The target is the lipopolysaccharide export system protein LptA from Photobacterium.

Target sequence: MKLKLFAAGCMLLLSSSTWAEKTDTQLPIQLEATTQDVDVINNVTTLTGNVDITQGGVQIKADKAVIKLDTKTKALKSVEVYGKPAYFHRVMEDGKVVDGESLYGIYTPTKNMMVLKDKAKITQNGSTIQAAEISYNLASEVMKAKGSKSRQVNTVLLPEKFQ

Starting binder: GIVYDEETGDFTLRITDVEVRDGIARVRIEFRKRGGPERTMRANADLEEVSPNELLPIIEDRLAFNGVPVELPVAQ

Structure prediction before any mutation:
Amino acid sequence: MKLKLFAAGCMLLLSSSTWAEKTDTQLPIQLEATTQDVDVINNVTTLTGNVDITQGGVQIKADKAVIKLDTKTKALKSVEVYGKPAYFHRVMEDGKVVDGESLYGIYTPTKNMMVLKDKAKITQNGSTIQAAEISYNLASEVMKAKGSKSRQVNTVLLPEKFQ
Amino acid sequence: GIVYDEETGDFTLRITDVEVRDGIARVRIEFRKRGGPERTMRANADLEEVSPNELLPIIEDRLAFNGVPVELPVAQ
Repeated sequence: MKLKLFAAGCMLLLSSSTWAEKTDTQLPIQLEATTQDVDVINNVTTLTGNVDITQGGVQIKADKAVIKLDTKTKALKSVEVYGKPAYFHRVMEDGKVVDGESLYGIYTPTKNMMVLKDKAKITQNGSTIQAAEISYNLASEVMKAKGSKSRQVNTVLLPEKFQ
Repeated sequence: GIVYDEETGDFTLRITDVEVRDGIARVRIEFRKRGGPERTMRANADLEEVSPNELLPIIEDRLAFNGVPVELPVAQ
């Protein structure tokens, strides 16, 4: 706790809250995979093997991903991911954590959306939602779940007071 | 063969193949971040749609996404 007392902070204290905060979806991306196949004309990159994609507080781990970039801005337009399961992890600025998994997912940062399909599961603060499909809006933090005839929506809630 | 080779304290990078056939450029790149496994990037581009001067910056951007910030030599 003593590190907080160093006077380096008199200017930092004045300016720390005024930066235009970038949402996760506007931050630079980092890609890791065993192999990447880049279609330059279509701006499509296929990642194969030990896929790890990060953008700000968002992390995606998968077996395969297909990434589309905007031609002009080079911003991350969409990511389709495949795994057994694929994993989605988000750490927010207030320290909240969202963990998700599914066999198939679509991350669309331009729409602030993550859609988990096929055995979808999201966990937040010990509360769990399971469904055939779960959509998660990263800006509003709204989650929507859809069941199917062969898979029901399953929710486990824990008191938020301790989370 | 190796067409381009760069090593820094942060990464290694080798361009191992460059092929142009029927107007399509194909580039194979082997790279490694310090302490990490070797990775492969394969890029293809229709040169009727993308000039060589446009291709290299795109490859550089993709390598930067992988933590390999490199400036590839521009040759005409």

All structures and binding outcomes here are computed predictions, not measurements.

Binder K33 forms a salt bridge with target E32, and binder N66 hydrogen-bonds to target Q36. What do the mutations K33T and N66L do together?

Result: The modelled interface deteriorates sharply, with no reliable pose, so the start remains the working design. Losing either polar contact could be responsible.

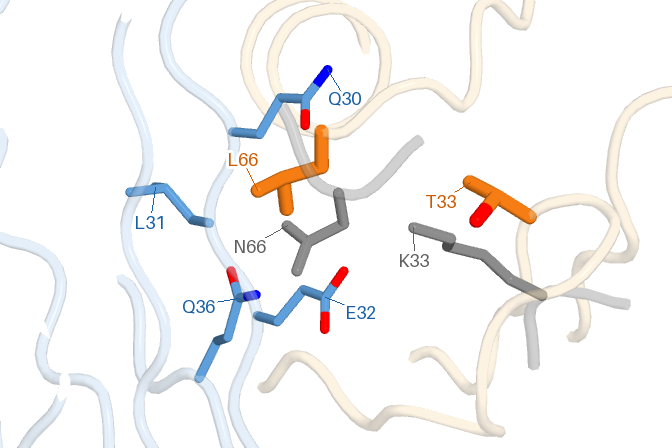
N66L and K33T near target Q30, L31, E32 and Q36, with old side chains gray, new ones orange and target residues blue. Only one of the repeated predictions is pictured each time, with dashes for its possible hydrogen bonds; only those that persist from model to model count as bonds in the text.

What about M41H with R62L? Both original residues lie against target V38, and R62 also touches target L69 and hydrogen-bonds to target N43.

Result: A large deterioration follows, and the binder cannot be placed with confidence. Polar histidine may suit V38 poorly, though its effect is not isolated.

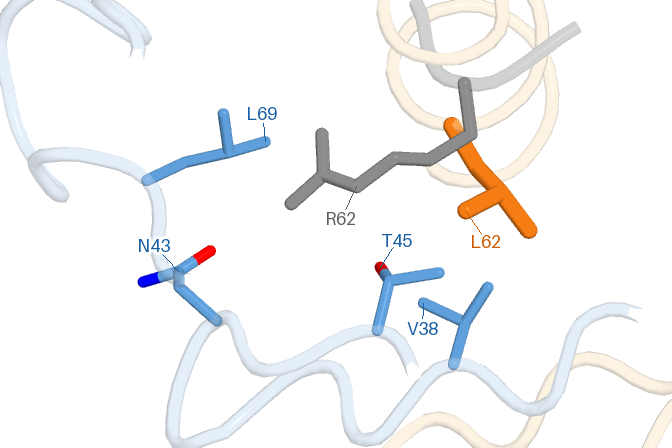
R62L laid onto the earlier pose, near target V38, N43, T45 and L69.

On binder strand 4, N44 pairs its backbone with target V38 and V40, while A45 rests against V40. How do N44D and A45S fare?

Result: The modelled interface deteriorates badly, leaving the pose uncertain. Added charge and polarity may be unwelcome beside two valines.

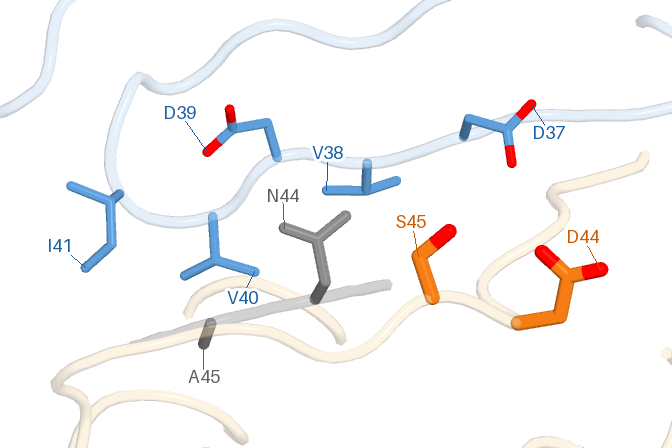
N44D and A45S overlaid on the earlier pose, along target D37 to I41.

Binder A45 and L55 both contact target V40. What if they grow, through A45V and L55W?

Result: This variant does far worse and has no dependable placement. Crowding around V40 is plausible, from either mutation.

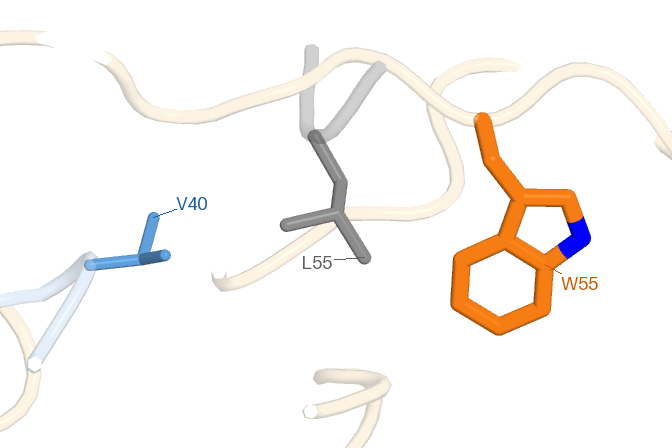
L55W superimposed on the earlier pose, beside target V40.

What follows from R39I with N44L? Binder R39 forms a salt bridge with target E32 and contacts A33 and T34, while binder N44 bonds to the target's backbone.

Result: The modelled interface deteriorates steeply, and no clear pose emerges. Isoleucine cannot reproduce arginine's polar contacts, but this pair cannot show which mutation is responsible.

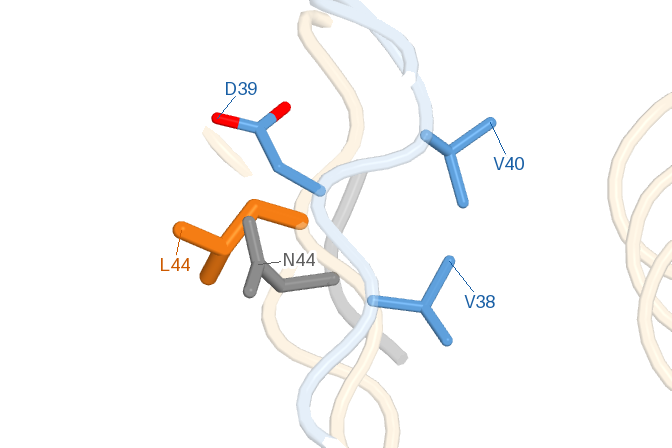
N44L beside target V38, D39 and V40.

Binder R42 pairs its backbone with target Q36 and V38 and forms a salt bridge with D37. What does reversing its charge with R42D do?

Result: This mutation alone brings a severe deterioration and an unreliable pose. Repulsion from target D37 probably replaces the attraction.

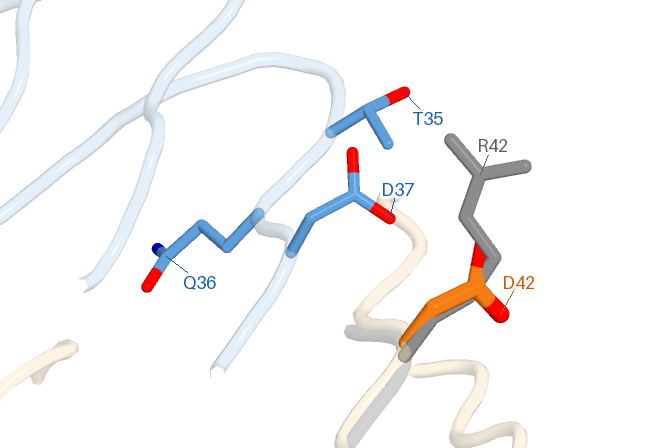
R42D laid onto the earlier pose, near target T35, Q36 and D37.

Binder D46 lies against target I41, and binder D61 forms a salt bridge with target K74. How does a variant with D46V and D61Y compare?

Result: It fares much worse, and its contacts cannot be trusted. Removing the charge opposite K74 could matter, as could the change beside I41.

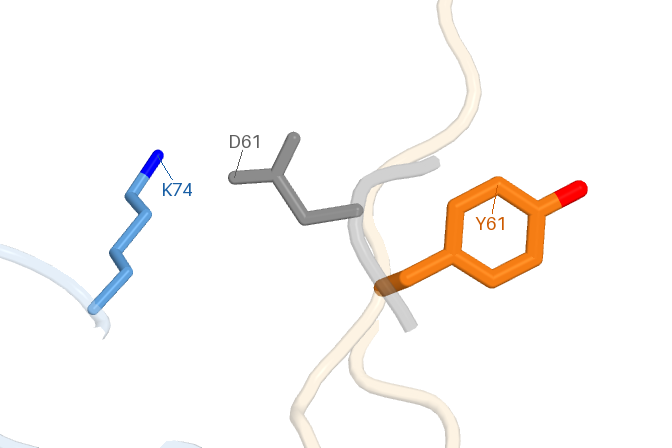
D61Y overlaid on the earlier pose, beside target K74.

Binder R39 and R42 pair with the charges of target E32 and D37, respectively. What happens with R39L and R42K?

Result: The modelled interface deteriorates greatly, without a convincing pose. Leucine drops one charge, while lysine keeps the other but changes its geometry, and either might be costly.

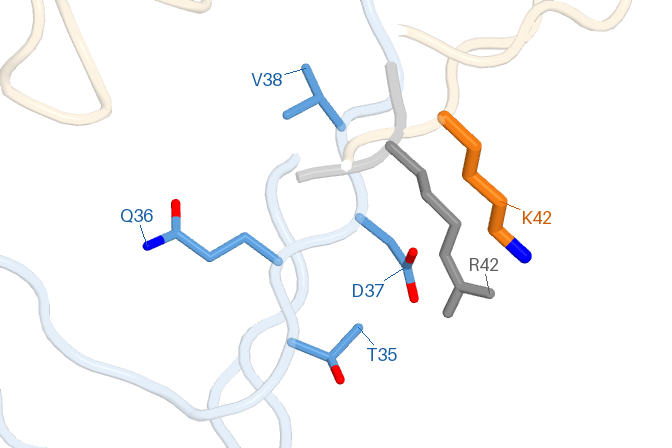
R42K near target T35, Q36, D37 and V38.

Binder M41 touches target V38, and E49, in a binder loop, touches target I41. What comes of shortening both with M41V and E49D?

Result: The deterioration is large and the placement doubtful. The side chains keep their chemical character but may no longer reach their partners.

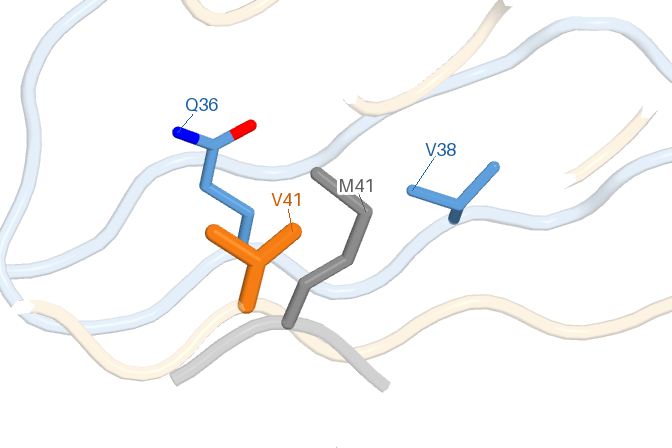
M41V superimposed on the earlier pose, near target Q36 and V38.

Binder F31 only grazes target Q36, whereas binder R39 engages target E32, A33 and T34. What do F31H and R39F bring?

Result: The modelled interface deteriorates heavily, with no settled pose. Phenylalanine lacks arginine's charge, and histidine might disturb the binder's own packing.

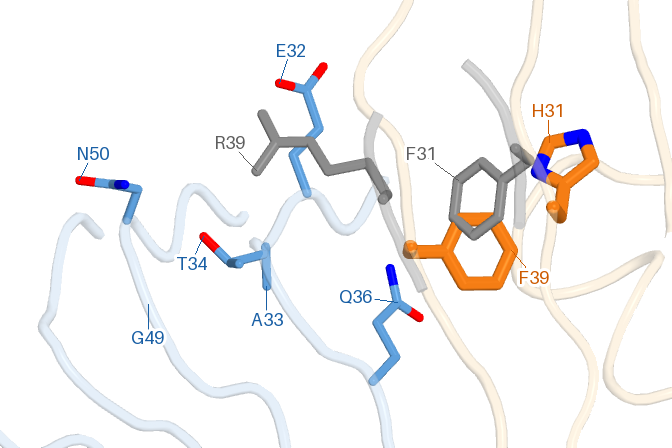
R39F and F31H with target E32, A33, T34 and Q36.

Suppose binder R42, the partner of target D37, and binder E49, beside target I41, change together. How do R42W and E49R fare?

Result: The variant falls far behind and cannot be positioned reliably. Every replacement of R42 has accompanied a deterioration, suggesting that arginine particularly suits D37.

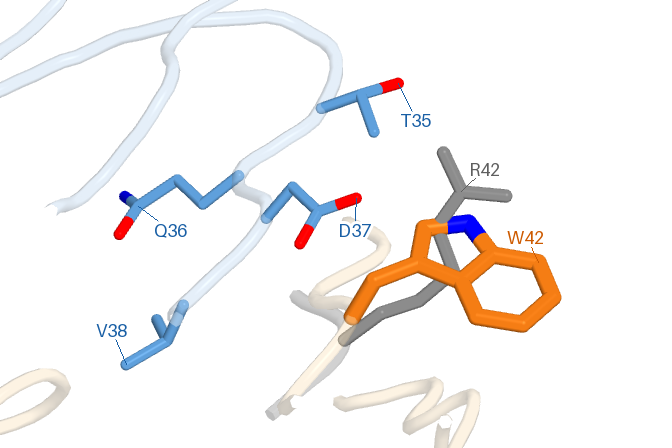
R42W near target T35, Q36, D37 and V38.

What does D46V do alone, where the binder's aspartate rests against target I41?

Result: The modelled interface deteriorates sharply, leaving no trustworthy pose even with binder D61 intact. Valine would seem a natural neighbor for isoleucine, so the contacts do not explain this.

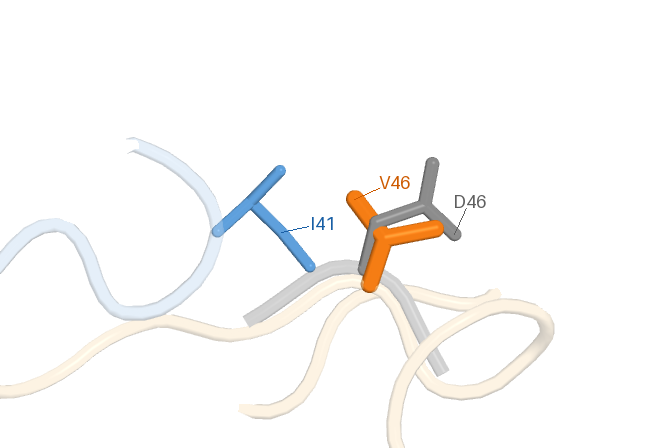
D46V laid onto the earlier pose, beside target I41.

And F31T alone, on binder strand 3, where phenylalanine just brushes target Q36?

Result: Again the deterioration is large and the pose uncertain, so the start is still the working design. So faint a contact cannot explain this, but the ring may support the binder's fold.

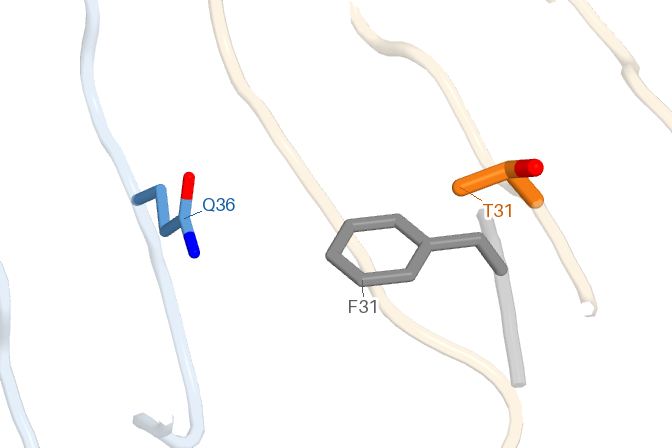
F31T beside target Q36.

On the binder's helix, R62 contacts target V38, N43 and L69, while F65 lies against target I29, L31 and L69. What happens with R62N and F65L?

Result: The modelled interface improves, and this variant becomes the working design. N62 hydrogen-bonds to target Q36 and touches V38, while L65 keeps the contacts with I29 and L31, including a backbone hydrogen bond to L31.

Elsewhere, binder R42 now presses against target D37, binder N44 loses an extra hydrogen bond to target V38, and binder V50 and L55 leave target I41 and V40, respectively. The smaller side chains may let the helix settle differently, though neither earns the credit alone.

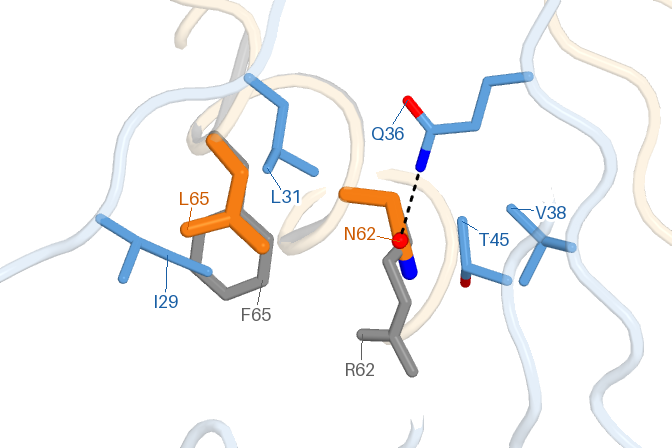
F65L and R62N, with the old binder laid onto the new pose, near target I29, L31, Q36, V38 and T45.

Binder A43 scarcely reaches target V38, and binder P69 sits in a loop without steady target contact. What do A43L and P69Y do?

Result: Both join the working design, as the modelled interface improves. L43 nestles against target V38 and V40, while Y69 finds no lasting partner on the target. Better covering of the valines is the likely reason, although an indirect effect of tyrosine remains possible.

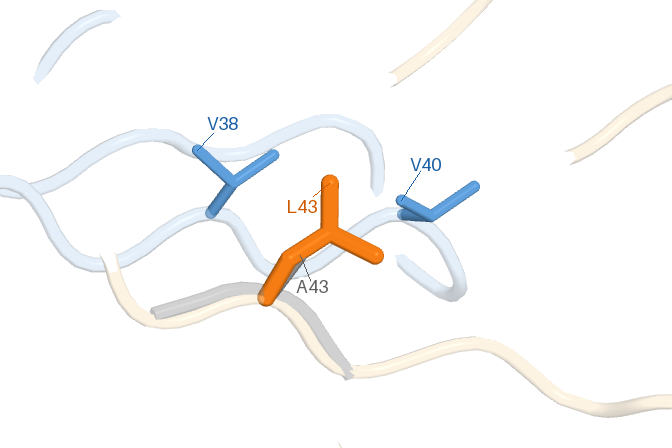
A43L beside target V38 and V40.

Binder R39 now hydrogen-bonds to the backbone of target L31 and A33 and leans on E32, while binder A45 contacts target V40. What about R39M with A45G?

Result: The modelled interface deteriorates, and neither mutation is kept. M39 touches E32 and A33 without those hydrogen bonds, G45 hardly reaches V40, and binder R42 loses its packing against target D37. Both the missing bonds and the thinner packing could contribute.

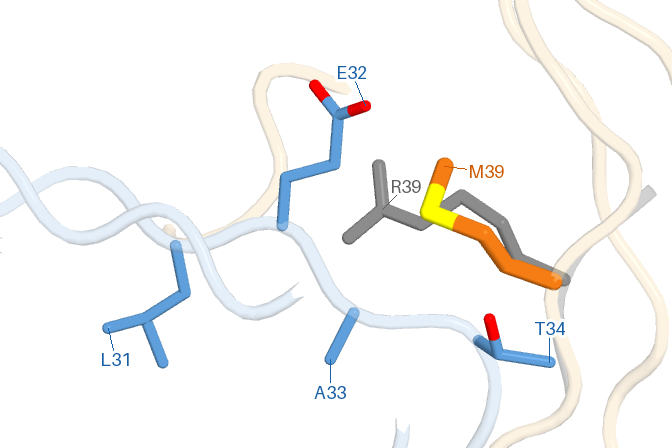
R39M near target L31, E32, A33 and T34.

Binder N44 still pairs its backbone with target V38 and V40. What does N44L do by itself?

Result: The modelled interface improves, and the mutation is kept. L44 preserves both backbone bonds and adds packing against target D39 and I41, which probably explains the gain. This casts suspicion on R39I in the earlier pair, although the working design has changed since then.

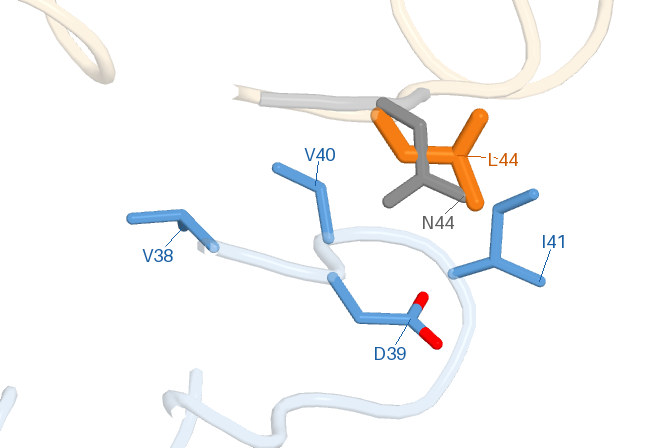
N44L with target V38, D39, V40 and I41.

The best design carries A43L, N44L, R62N, F65L and P69Y, and its interface is confidently predicted and greatly improved over the start.

Final binder: GIVYDEETGDFTLRITDVEVRDGIARVRIEFRKRGGPERTMRLLADLEEVSPNELLPIIEDNLALNGVYVELPVAQ

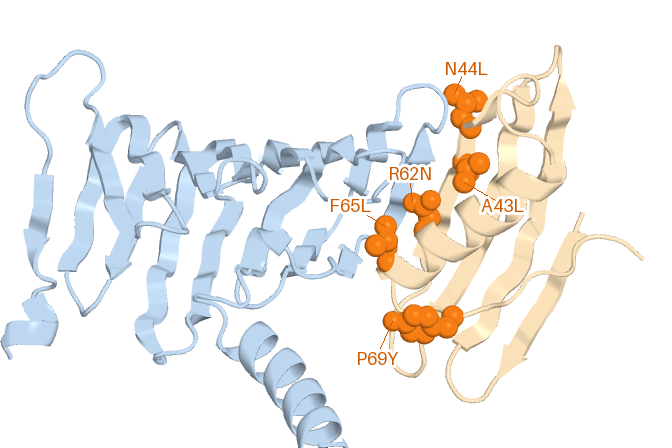
The final complex, with the target pale blue, the binder pale orange and side chains that differ from the start as orange spheres.

What, then, does this target want? The predictions favor a binder strand whose positions 40, 42 and 44 pair backbone to backbone with target T34, Q36, V38 and V40. Around it they favor nonpolar side chains, with binder M41, L43, L44, A45 and I58 covering target V38, V40 and I41. They also favor arginine at binder 39, for the backbone of target L31 and A33, and at binder 42, for the charge of target D37. On the helix, the preferred combination sets binder N62 against target V38, L65 against I29 and L31, and N66 beside Q36.

The predictions argue against negative charge at binder 42, valine in place of D46 and threonine in place of F31. Less certainly, since those mutations came in pairs, they discourage replacing binder R39, M41 or A45, or putting a bulky ring at position 55.